User: The target is a DUF7264 domain-containing protein from Nocardia: MTTTPLFDPPPVHTLPVSWHGDLIVDFQNVDPDSVDPENPDPLNYDAGVTAYLDIKTSPTPQRFTATIVDSIASIRVESTVADAFAKKTKWAFILSYPGTPSTEIVVANGEIARYDGDT

The starting antibody Fv, numbered sequentially along each chain, is: VH: EVQLLESGGGLVQPGGSLRLSCAASGFTYPGLQMSWVRQAPGKGLEWVSSINLYFGPTYYADSVKGRFTISRDNSKNTLYLQMNSLRAEDTAVYYCARPYRKKGDPESYTIVWGQGTTVTVSS VL: QAVLTQPASLSASPGASASLTCTLRSGINVGNYYIYWYQQKPGSPPQYLLRYHSDSNKQQGSGVPSRFSGSKDASANAGILLISGLQSEDEADYYCMINHIMRKVFGGGTKLTVL

Model: Every structure and outcome here reflects a computed view of the interface rather than a laboratory measurement.

User: What does heavy-chain G31N with light-chain Y36F/N99D do?

Model: Heavy-chain G31 grazes target V35. Light-chain Y36 and N99 hydrogen-bond to target D31, and N99 also to D33. Predicted binding is greatly reduced, with no reliable pose. Removing donors and adding negative charge beside two aspartates is a plausible cause, though no substitution is isolated.

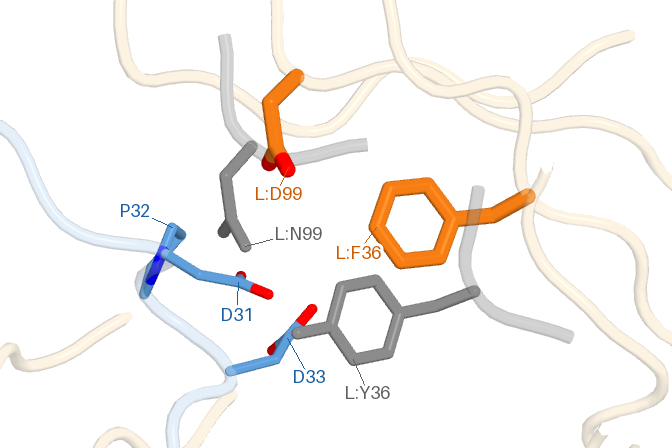
Light-chain Y36F/N99D beside target D31, P32 and D33, with old side chains gray, new ones orange and target residues blue. Each close-up shows one of several predicted models, with close polar atoms joined by dashes; the text follows the consensus of the predictions, so the two can differ.

User: What about light-chain R51Y?

Model: This framework arginine forms a salt bridge with target D41. The design is a far poorer predicted binder and cannot be confidently placed. Tyrosine is neutral, so the lost charge pairing probably matters.

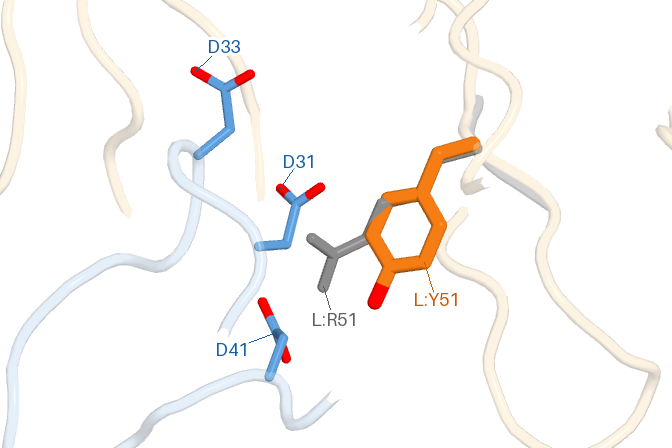
Light-chain R51Y laid onto the parent's pose, with target D31, D33 and D41.

User: And light-chain I101M?

Model: In CDR-L3, I101 rests against target Y97 and I105. The modelled interface improves, making this design the parent. Methionine keeps both contacts and adds target T103; its flexible, unbranched side chain may fit these strands better.

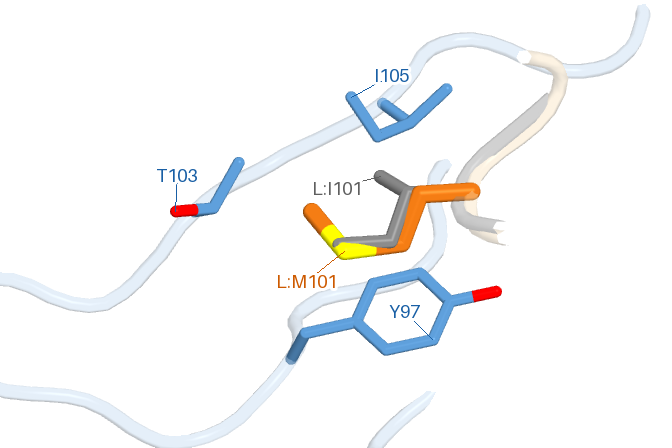
Light-chain I101M with target Y97, T103 and I105.

User: How does heavy-chain P99R fare?

Model: This CDR-H3 proline lies against target D33 and S34. The substitution is predicted to destabilize the complex severely. Arginine hydrogen-bonds to the target backbone at S34 and V35, but heavy-chain L32 loses its backbone bond to target S34. A long side chain replacing compact, rigid proline may disturb its neighbours.

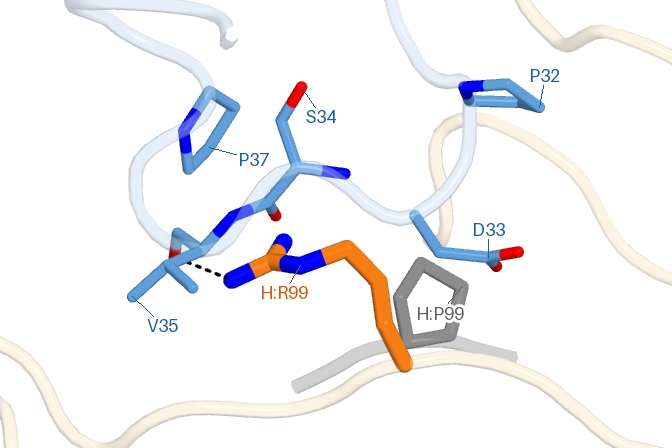
Heavy-chain P99R with target P32, D33, S34, V35 and P37.

User: What happens with heavy-chain Y29F/L32Y?

Model: In CDR-H1, Y29 touches target V35 and D36, while L32 meets target S34 and P37. The modelled interface deteriorates sharply. The pose shifts, and neither new residue holds a steady contact. Tyrosine may be too bulky at heavy-chain 32, although the two effects cannot be separated.

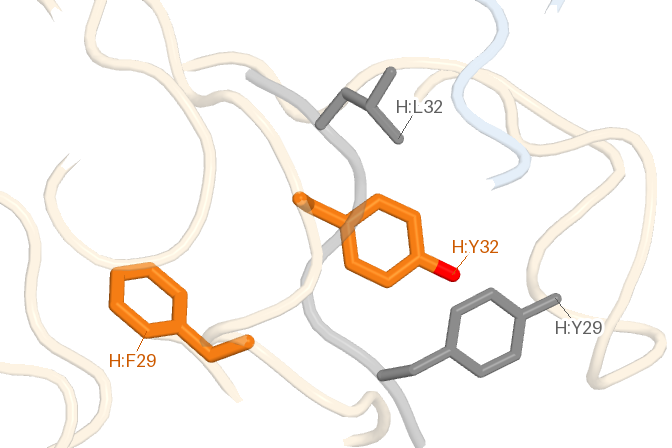
Heavy-chain Y29F/L32Y, with the parent laid onto the new pose.

User: And heavy-chain P57Y with light-chain M101V?

Model: Heavy-chain P57, in CDR-H2, touches target V106, and light-chain M101 covers target Y97, T103 and I105. Predicted binding is reduced. Tyrosine extends along target V106 to N109, but valine retains only target Y97. The shorter side chain's losses may outweigh tyrosine's gains.

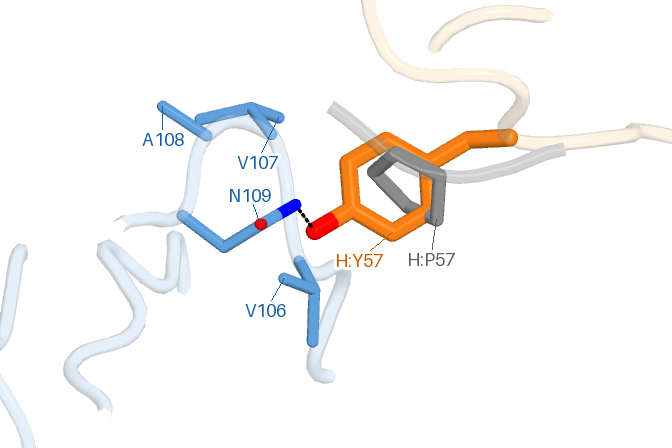
Heavy-chain P57Y with target V106, V107, A108 and N109.

User: What of heavy-chain Y54N with light-chain Y33N/R51F?

Model: Heavy-chain Y54 touches target P10 and P37, and its backbone bonds to target H13. Light-chain Y33 hydrogen-bonds to target D46, and light-chain R51 pairs with target D31 and D41. This is a much poorer predicted binder, without a dependable pose. Losing the arginine could suffice, as it did alone.

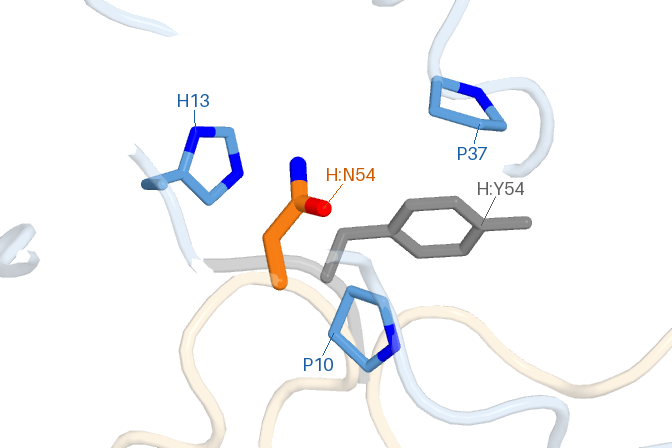
Heavy-chain Y54N laid onto the parent's pose, with target P10, H13 and P37.

User: How about heavy-chain P57L with light-chain N99Y/M101I?

Model: Heavy-chain P57 and light-chain M101 sit on the target's strands, while light-chain N99 bonds to target D31 and D33. The modelled interface deteriorates. Leucine spans target V106 to A108, and isoleucine keeps methionine's partners here, even target T103. Tyrosine loses the bond to target D31, and light-chain bonds to target D46 vanish, so the polar losses may be responsible.

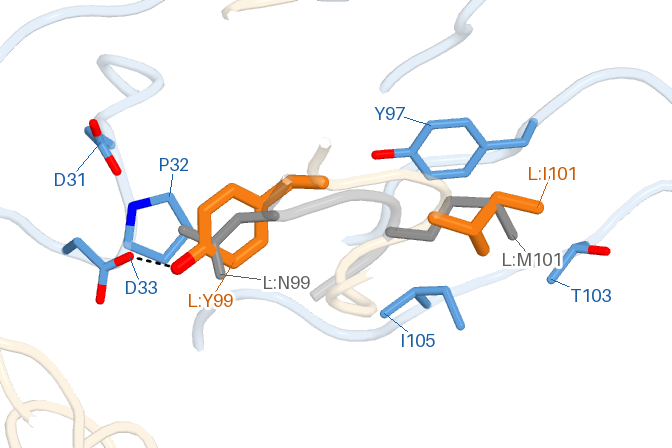
Light-chain N99Y/M101I with target D31, P32, D33, Y97, T103 and I105.

User: What does heavy-chain Y29E/Y54S do?

Model: Heavy-chain Y29 contacts target V35 and D36, and heavy-chain Y54 contacts target P10, H13 and P37. Predicted binding is essentially unchanged, and the parent stays. Glutamate only brushes target L6, and serine target P10 and P11. Both rings seem dispensable, though a new salt bridge from heavy-chain R101 to target D36 may compensate.

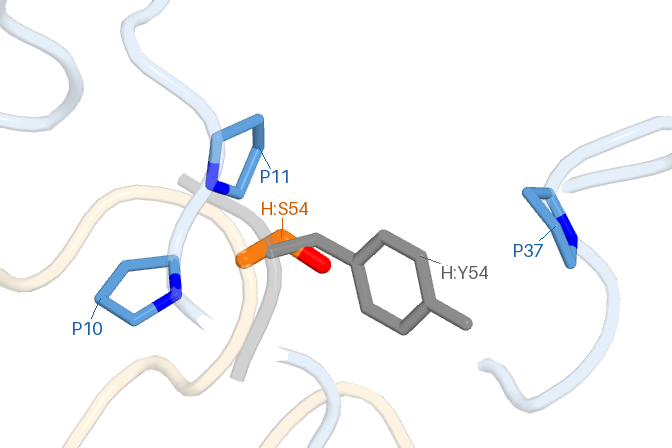
Heavy-chain Y54S with target P10, P11 and P37.

User: And heavy-chain P30L/L32H with light-chain N99E?

Model: Heavy-chain P30 grazes target L6, heavy-chain L32 meets target S34 and P37, and light-chain N99 bonds to target D31 and D33. Together the substitutions are predicted to destabilize the complex greatly, and no clear pose emerges. An acid facing those aspartates is again suspect, as is replacing the leucine.

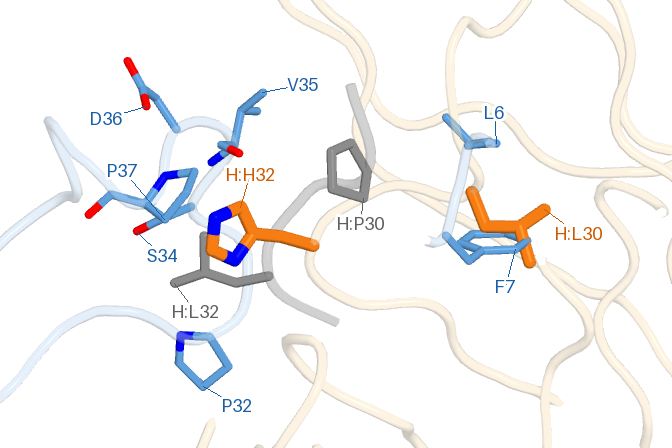
Heavy-chain P30L/L32H laid onto the parent's pose, near target L6, F7, S34 and P37.

User: What about heavy-chain Y59L with light-chain K104N?

Model: Heavy-chain Y59 hydrogen-bonds to the backbone of target V106, and light-chain K104 forms a salt bridge with target D33. Predicted binding is sharply reduced, leaving the placement uncertain. Leucine lacks the hydroxyl and asparagine the charge; either loss could be responsible.

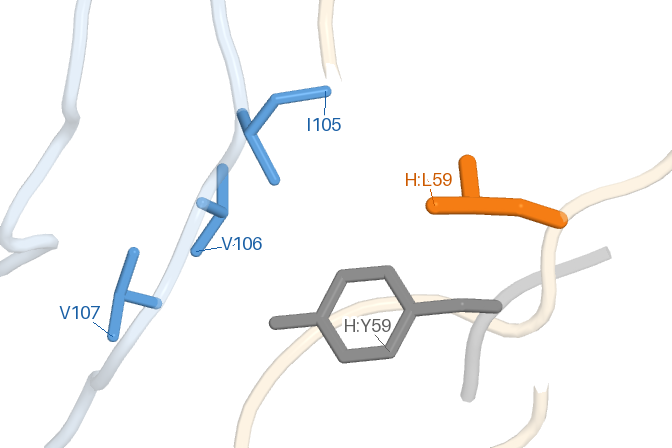
Heavy-chain Y59L with target I105, V106 and V107.

User: How does heavy-chain F27N/P30V/R101Q turn out?

Model: Heavy-chain F27 and, marginally, P30 touch target L6, while heavy-chain R101 lies against target V35. The result is a far poorer predicted binder. With no trustworthy pose, contacts cannot explain it, though losing phenylalanine might unsettle CDR-H1.

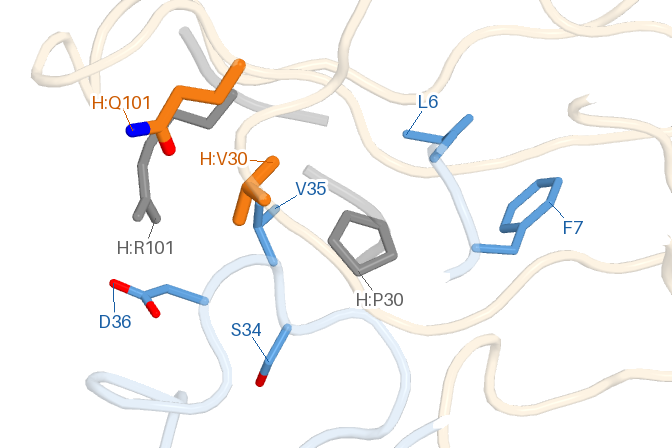
Heavy-chain P30V/R101Q laid onto the parent's pose, with target L6, F7, S34, V35 and D36.

User: And heavy-chain G31W/P99K?

Model: The glycine skims target S34 and V35, and the proline touches target D33 and S34. The modelled interface deteriorates badly. In a shifted pose, lysine pairs with target D8, tryptophan finds no steady partner, and heavy-chain L32 leaves target S34. As with arginine, a long cation seems a poor replacement for this proline, though tryptophan may contribute.

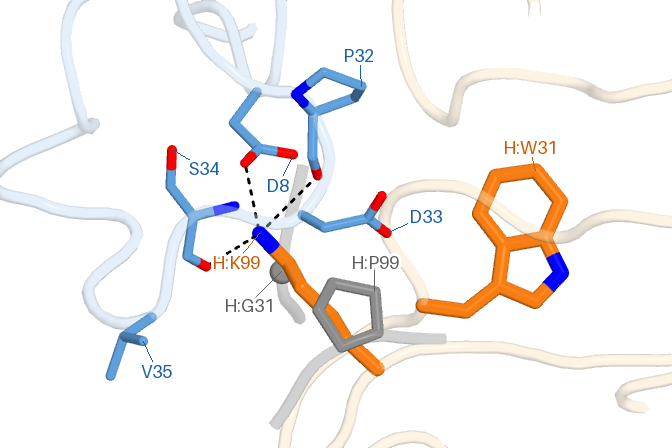
Heavy-chain G31W/P99K with target D8, P32, D33, S34 and V35.

User: What happens with heavy-chain P57L/R101Y?

Model: The proline touches target V106, and the arginine target V35. Predicted binding is improved, and this design becomes the parent. Leucine runs along target V106 to N109, while tyrosine covers target V35 and D36. Broader packing probably helps, though neither substitution can take sole credit. Heavy-chain L32 loses its backbone bond to target S34 here too, so that bond appears dispensable.

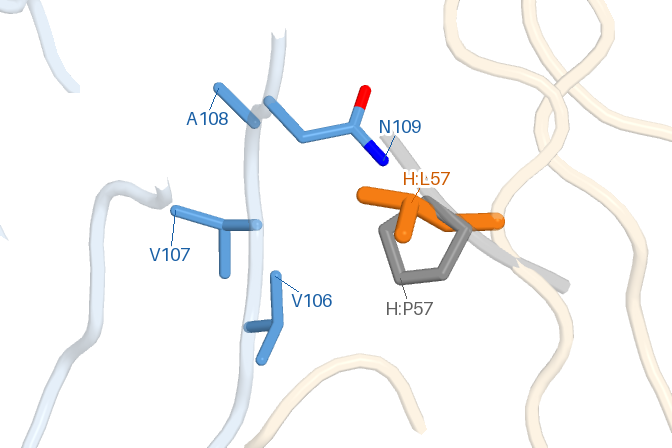
Heavy-chain P57L with target V106, V107, A108 and N109.

User: What of heavy-chain Y54D/Y100W with light-chain N57R?

Model: Heavy-chain Y54 now lies against target H13. Heavy-chain Y100 only grazes target V35, as light-chain N57 does target D41. The combination is predicted to stabilize the complex and is carried forward. Aspartate adds a side-chain hydrogen bond to target H13, while arginine pairs with target D41 and bonds to the backbone of target P42. Tryptophan makes no steady contact, so those polar additions are the likelier cause.

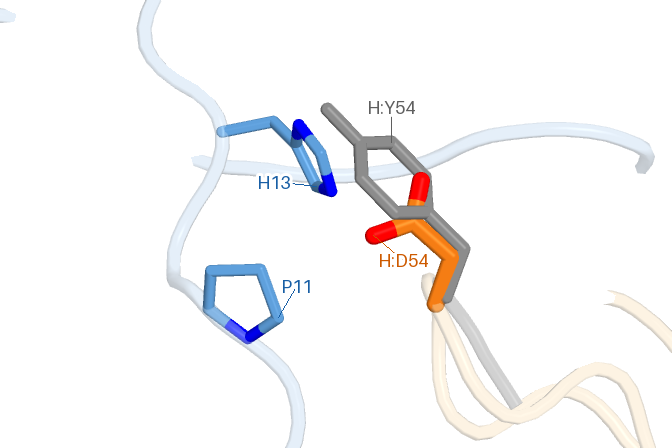
Heavy-chain Y54D with target P11 and H13.

User: How about heavy-chain G26M/Y59V with light-chain Y33V?

Model: Heavy-chain G26 has no steady partner, heavy-chain Y59 touches target I105 and bonds to the backbone of target V106, and light-chain Y33 bonds to target D46. Predicted binding is greatly reduced. None of the new residues holds a target contact, probably because valine lacks tyrosine's reach and hydroxyl, and methionine sits away from the interface.

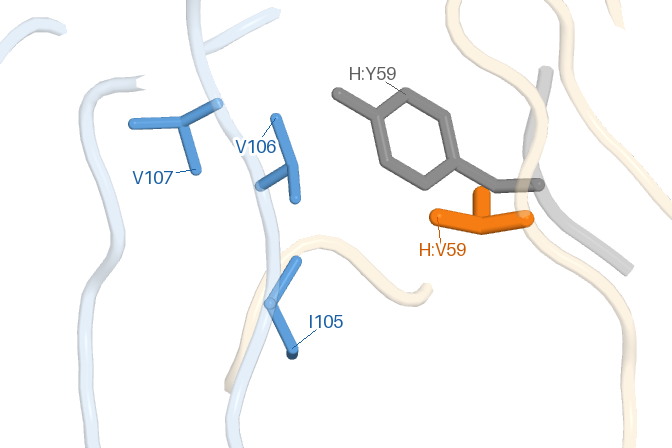
Heavy-chain Y59V with target I105, V106 and V107.

User: Which design is best overall?

Model: The one carrying heavy-chain Y54D/P57L/Y100W/R101Y and light-chain N57R/I101M, a far better predicted binder than the start: VH: EVQLLESGGGLVQPGGSLRLSCAASGFTYPGLQMSWVRQAPGKGLEWVSSINLDFGLTYYADSVKGRFTISRDNSKNTLYLQMNSLRAEDTAVYYCARPWYKKGDPESYTIVWGQGTTVTVSS VL: QAVLTQPASLSASPGASASLTCTLRSGINVGNYYIYWYQQKPGSPPQYLLRYHSDSRKQQGSGVPSRFSGSKDASANAGILLISGLQSEDEADYYCMINHMMRKVFGGGTKLTVL

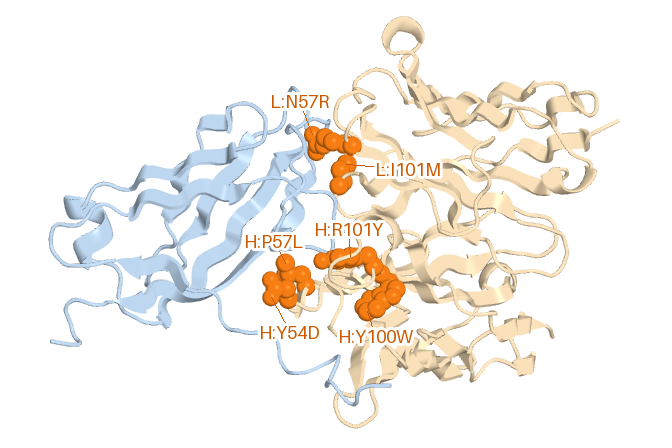
The final complex, target pale blue and binder pale orange, with side chains that differ from the start as orange spheres.

User: What does this target want from a binder?

Model: The predictions favor hydrogen-bond donors and positive charges facing its acidic loops: light-chain Y36, N99 and K104 at target D31 and D33, light-chain R51 and R57 at target D41, and light-chain Y33 at target D46.

On the target's strands, they favor nonpolar side chains with reach, light-chain M101 and heavy-chain L57, plus heavy-chain Y59 with its backbone-binding hydroxyl. Heavy-chain Y101 suits target V35 and D36, heavy-chain D54 offers target H13 a polar partner, and the heavy-chain framework holds target L6 and F7.

They disfavor aromatics at light-chain 51, acids at light-chain 99, long cations at heavy-chain 99, rings at heavy-chain 32 and aliphatic residues at heavy-chain 59. Most of these preferences are inferred from combined substitutions; only light-chain R51Y, light-chain I101M and heavy-chain P99R are assessed alone.